Shaping a minibinder for the flagellar protein FliT

The target is FliT, with this sequence: MSLNRVTSSQVKDSETRAYCNELVSLIADSEDWDIEQALNIHNQLDTYMGESLKHNQSFYSESELEFLIAFLAKLSTIFDSEKQKLAIEIIKKQKSKGAVSKYKSNI

The starting design is an 88-residue minibinder with four helices: SSEEEEQAIIDAELNYVDATKERKLLAKLLEVRKKIRETEAEGDGEEAKEKINELAEEGKKILKEMEKHPSSKQMVEAYEEIKRIKNQ

Predicted starting complex, target first:
Amino acid sequence: MSLNRVTSSQVKDSETRAYCNELVSLIADSEDWDIEQALNIHNQLDTYMGESLKHNQSFYSESELEFLIAFLAKLSTIFDSEKQKLAIEIIKKQKSKGAVSKYKSNI
Amino acid sequence: SSEEEEQAIIDAELNYVDATKERKLLAKLLEVRKKIRETEAEGDGEEAKEKINELAEEGKKILKEMEKHPSSKQMVEAYEEIKRIKNQ
């Protein structure tokens, strides 16, 4: 997974950039990152971007929007991978319990 | 073309709201996993096993709700379409 630091040449707005780089620090620069904290920052970024665009539909240039969409798409892939790991773990808890119960019923 | 790029960007922005909903559900799922692991660390008794089963059922309901919001995949597809148009 390749989440790179965002520069002022890519995104001019410093607050947008700060949210992005906070995510980079959590995910790309750490071996053992906190998914819940990353999701919280992502939600703050989403809120800030959404509010900024509502107040000024030209808040980001076309190239900045393209970059941010690409950044968010990479982030979505990272979180989807984590969701899949979670699903396997949770289903295993149910499957193991259900399998044991079914086996006992058939004896 | 410029029209195709504008439409792809608009489509990506519309999928943006759906991605937010999926992320909120993922946060709830992480809380469920955390509670399962805490319960496992507390012991192996029948009470712990029952609590874990209840938490796993909650987790399955969240996973089912997340299936209604496949926006993460749609967002990636929208980005790839923008790249395809730009490379024409």

The site is a long, mostly helical surface. FliT offers hydrophobic side chains such as L39, I69, F79 and L86, interspersed with charged ones such as D46, E62, E89 and K93. All structures here are computed, and whether a mutation helps or hurts binding is a prediction that no measurement has confirmed. Mutations are always in the binder, and each variant is compared with the baseline, the best design so far.

1. Problem: What happens with E6->K in helix 1 and S72->F in helix 4? Solution: The variant is predicted to bind far more tightly and becomes the baseline. Serine reached only target S76, whereas phenylalanine also lies against F79 and D80. The new lysine meets target E62, where glutamate had no lasting partner. Extra buried surface and a better charge match may both contribute, but their effects cannot be separated here.

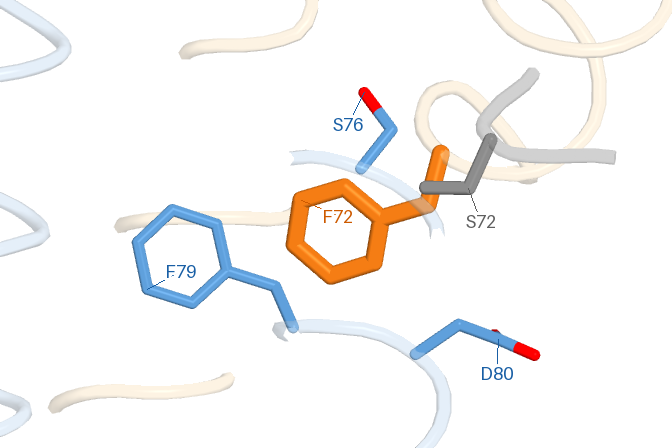
S72->F beside target S76, F79 and D80, with the old side chain in gray, the new one in orange and target residues in blue. Dashes in these pictures mark polar contacts in a single prediction; some don't hold up in repeat predictions, and the text doesn't count them.

2. Problem: How do K49->M and E57->Y, both in helix 3, affect the design? Solution: They are predicted to be tolerated, with no real gain, so the baseline stays. Position 49 trades contact with target K97 for V100. Tyrosine gives up the glutamate's hydrogen bond to target Q94 and only grazes that residue, which suggests the bond is dispensable.

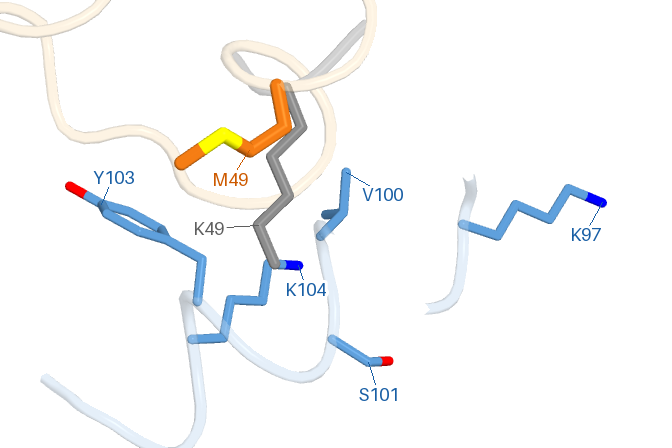
K49->M with target K97, V100 and their neighbours.

3. Problem: What if E57->Y is paired with R37->H in helix 2? Solution: The variant comes out level in the prediction and is set aside. The arginine's salt bridge to target E89 becomes a hydrogen bond from histidine, and the bond to target Q94 is lost again. Binder R33 also pairs with E89, which may cushion the change.

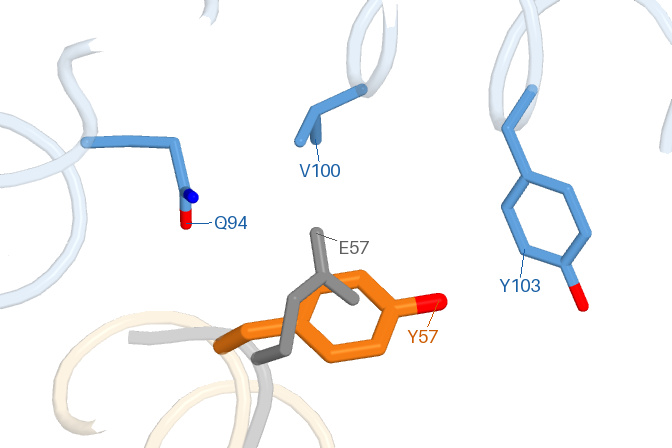
E57->Y with target Q94, V100 and Y103.

4. Problem: Does reversing a charge in helix 4 with K73->E matter? Solution: Predicted binding is about the same, and the lysine stays. It only brushes target D80, and glutamate finds no stable contact. Binder L30 also loses touch with target E36, at no apparent cost. Position 73 seems too peripheral in this baseline for its charge to count.

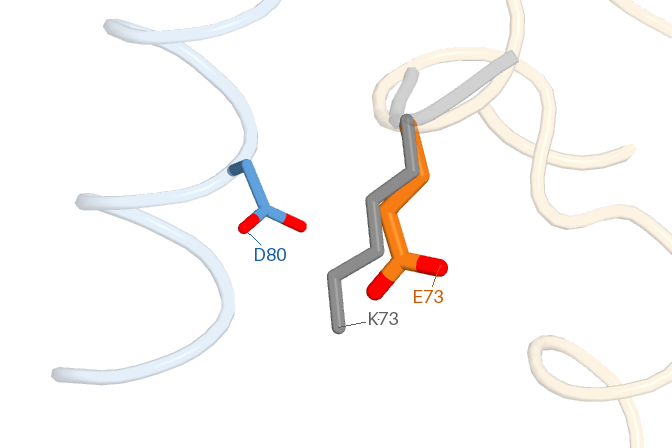
K73->E with target D80.

5. Problem: What do E22->R and L30->F do in helix 2? Solution: They are predicted to weaken binding greatly and are dropped. Leucine fitted against target I35, E36 and L86, while phenylalanine keeps only I35. Arginine gains a salt bridge to target D80 but faces the like charge of K83, the glutamate's former partner. The binder shifts, and its R33 loses the bridge to target E89. The ring may fit poorly, though the charge reversal could share the blame.

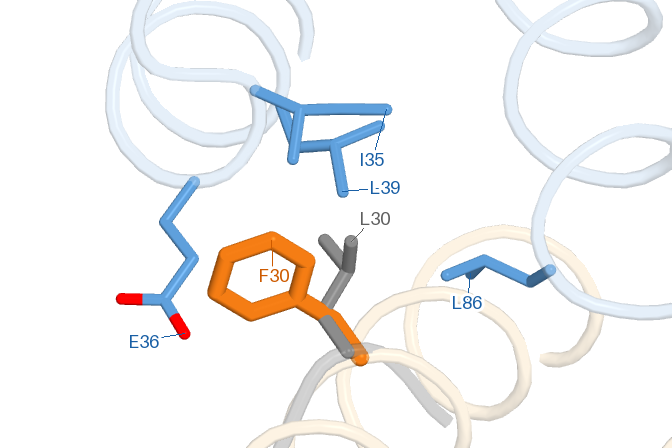
L30->F among target I35, E36, L39 and L86.

6. Problem: How does a larger ring in helix 4, F72->W, fare? Solution: It comes out ahead in the prediction and joins the baseline. Tryptophan keeps the contacts with target S76, F79 and D80 and extends to L39. Elsewhere, binder S2 gains a hydrogen bond to target E62 and binder I9 meets target I69, while binder L26 leaves target F79. The broader ring probably covers more of this partly hydrophobic patch.

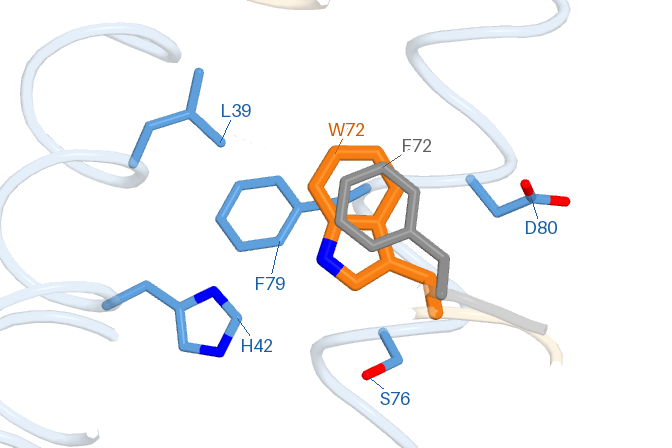
F72->W with target L39, H42, S76, F79 and D80.

7. Problem: What follows from T20->A in helix 2 together with W72->S? Solution: The pair is predicted to be severely damaging, and neither mutation is kept. Serine retains target S76 but loses L39, F79 and D80. Alanine gives up only a faint contact with target N43. Removing the ring is the likelier cause, in line with variant 1, although neither variant changes position 72 alone.

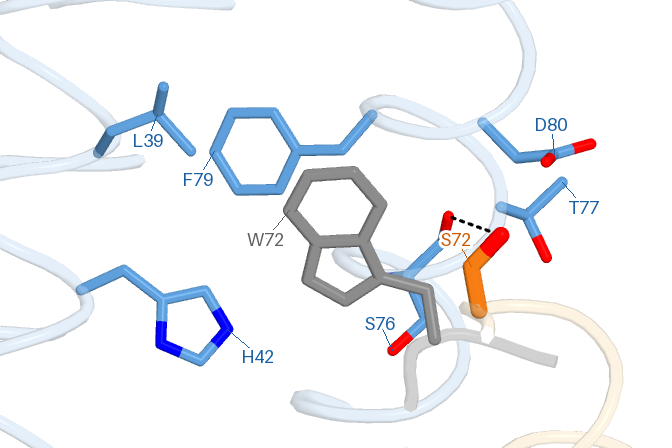
W72->S with target residues including L39, S76, F79 and D80.

8. Problem: What is the effect of a longer side chain in helix 2, A27->K? Solution: Predicted binding hardly moves, so alanine remains. It scarcely reaches target E36 and L39, whereas lysine rests against both and forms a hydrogen bond to N40. The cost of ordering a flexible, charged side chain may cancel what these contacts offer.

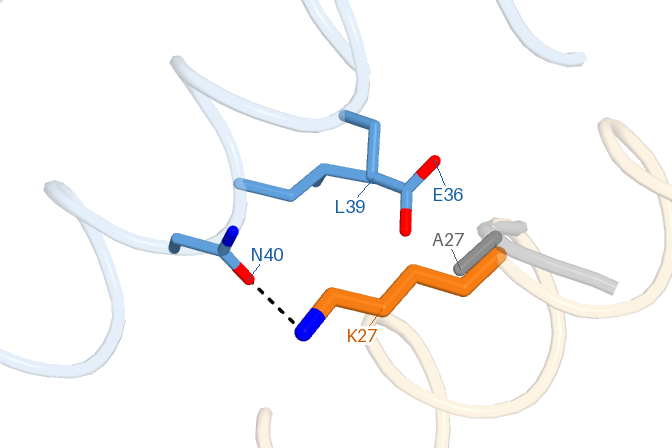
A27->K with target E36, L39 and N40.

9. Problem: How does the design respond to L30->K in helix 2 and K73->H in helix 4? Solution: It is predicted to bind far more weakly, and the baseline holds. K30 still touches target I35 and L86, and adds salt bridges to D32 and E82 and a hydrogen bond to the W33 backbone. Histidine loosens the contact with target D80, and the binder shifts, rearranging the contacts of helix 1. Since position 73 tolerated an earlier change, the likelier culprit is a charge placed between hydrophobic residues, where shedding water is costly.

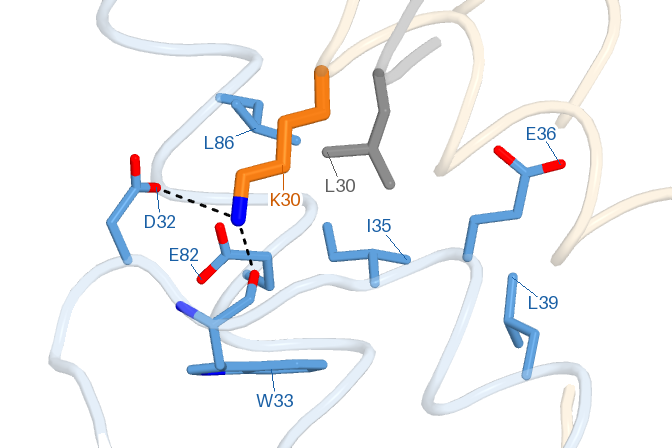
L30->K with target residues including D32, W33, I35, E82 and L86.

10. Problem: What about I9->V in helix 1 with T20->N in helix 2? Solution: This variant comes out behind in the prediction and is discarded. Valine touches target L65 and I69 as isoleucine did, and position 20 still only skims target N43. Elsewhere, binder E13 comes near the like charge of target D46, and binder K60 leaves target Q94. Contacts at the mutated positions do not explain the decline.

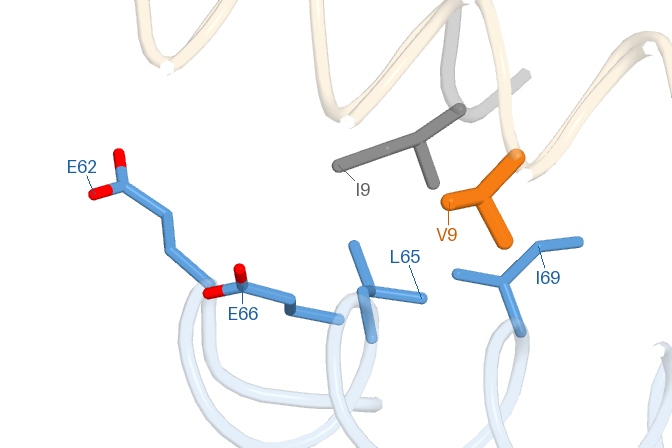
I9->V with target E62, L65, E66 and I69.

11. Problem: Do N53->D and K60->A in helix 3 make a difference? Solution: Together they are predicted to be neutral and are not carried forward. Aspartate turns a glancing contact with target K95 into closer packing and a hydrogen bond to its backbone, while alanine loses most of the lysine's contact with target Q94. These effects may offset each other, or both may be small.

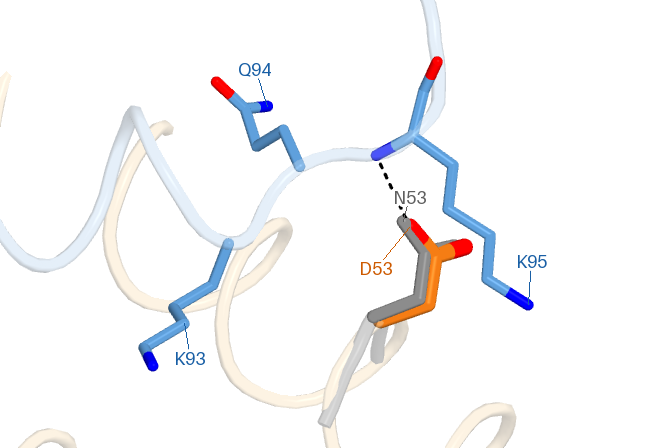
N53->D with target K93, Q94 and K95.

12. Problem: What comes of combining E13->I in helix 1 with W72->F? Solution: The combination is predicted to strengthen binding and becomes the baseline. Glutamate touched only target L53, but isoleucine nestles among M49, L53, I69 and L72. Phenylalanine gives up target L39, while binder L26 regains target F79. Because phenylalanine trailed tryptophan in variant 6, the gain probably comes from position 13, where a hydrophobic side chain replaces a charge beside a nonpolar patch.

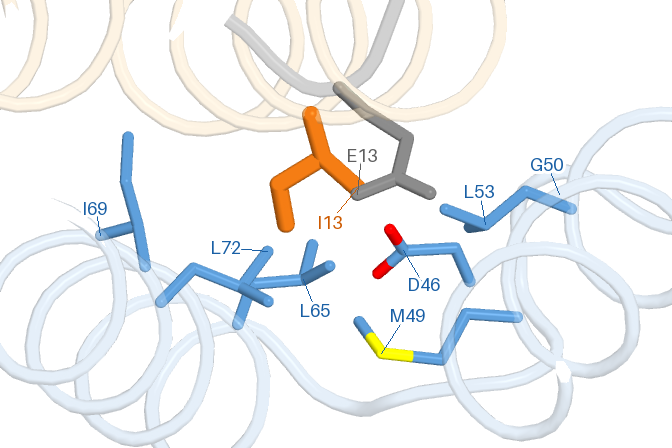
E13->I with target residues including M49, L53, I69 and L72.

13. Problem: How does a branched side chain in helix 4, M75->I, compare? Solution: It is predicted to bind about as well, and methionine is retained. Methionine spans target I69, L72, A73 and S76, while isoleucine reaches only I69. Binder R23 picks up target L39 elsewhere. The lost contacts would suggest a penalty, so they do not account for the even result.

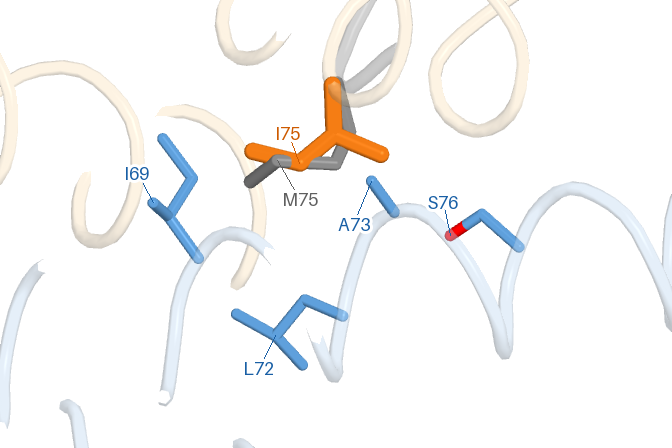
M75->I with target I69, L72, A73 and S76.

14. Problem: What happens when R37->H is joined by L63->V in helix 3? Solution: The prediction is essentially a tie, leaving the baseline in place. Histidine again replaces the salt bridge to target E89 with a hydrogen bond, and valine reaches target A87 as leucine did. Taken with variant 3, this suggests that position 37 can do without arginine.

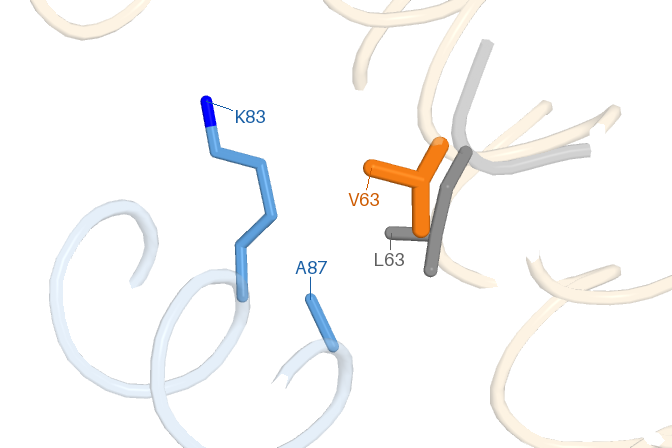
L63->V with target K83 and A87.

15. Problem: Where do L26->H in helix 2 and E50->T in helix 3 leave the design? Solution: They are predicted to be tolerated without benefit, and neither is adopted. Histidine preserves the leucine's contacts with target L39, F79 and K83 and adds E82. Threonine loses a marginal contact with target K95. The mix of charged and nonpolar neighbours may explain why position 26 accepts a polar ring.

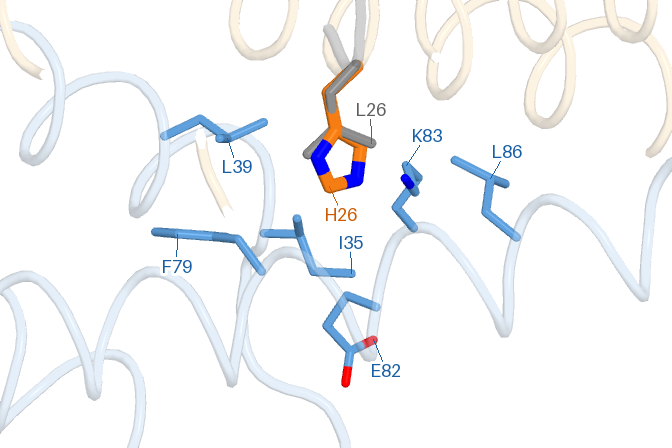
L26->H with target residues including L39, F79, E82 and K83.

16. Problem: How do N53->H in helix 3 and K86->Y in helix 4 perform? Solution: The variant finishes about even in the prediction, so the baseline stands. Histidine exchanges a hydrogen bond to the backbone of target K95 for contact with K97. Tyrosine loses the lysine's salt bridge to target E66 and finds no steady replacement. These polar links may be worth little because water competes for them.

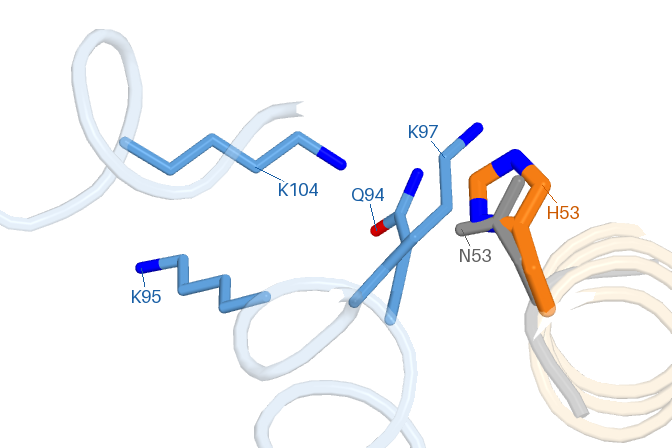
N53->H with target Q94, K95, K97 and K104.

The best design overall is variant 12, which carries E6->K, E13->I and S72->F and is predicted to bind far better than the start: SSEEEKQAIIDAILNYVDATKERKLLAKLLEVRKKIRETEAEGDGEEAKEKINELAEEGKKILKEMEKHPSFKQMVEAYEEIKRIKNQ

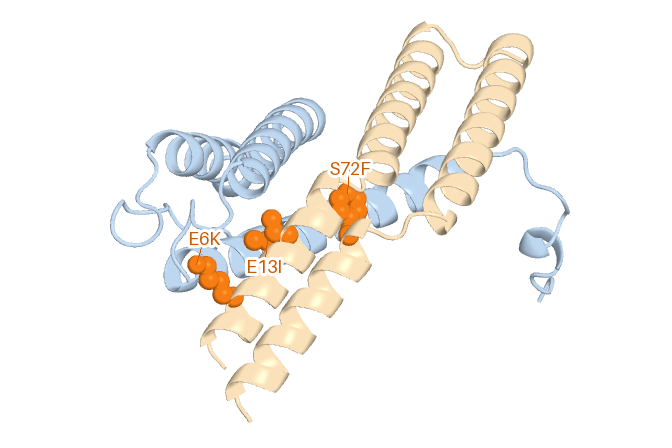
The final complex, with FliT in pale blue, the binder in pale orange and the side chains that differ from the start as orange spheres.

What does FliT want from a binder? The predictions chiefly favor covering its hydrophobic patches. Binder position 72 does best with an aromatic ring against target S76, F79 and D80. Tryptophan leads phenylalanine in the direct comparison, though it is untested alongside I13. Position 13 appears to suit a hydrophobic side chain facing target M49, L53, I69 and L72. On the evidence of paired mutations, the predictions also favor lysine at 6, isoleucine at 9 against target L65 and I69, and leucine at 30 between target I35 and L86.

The polar contacts from binder positions 37, 53, 57 and 86 look more negotiable, and extra hydrogen bonds or salt bridges do not reliably improve predicted binding. The main things to avoid are serine at 72 and phenylalanine or lysine at 30. Each appears in a variant with a large predicted loss, though always with a second mutation that may share the responsibility.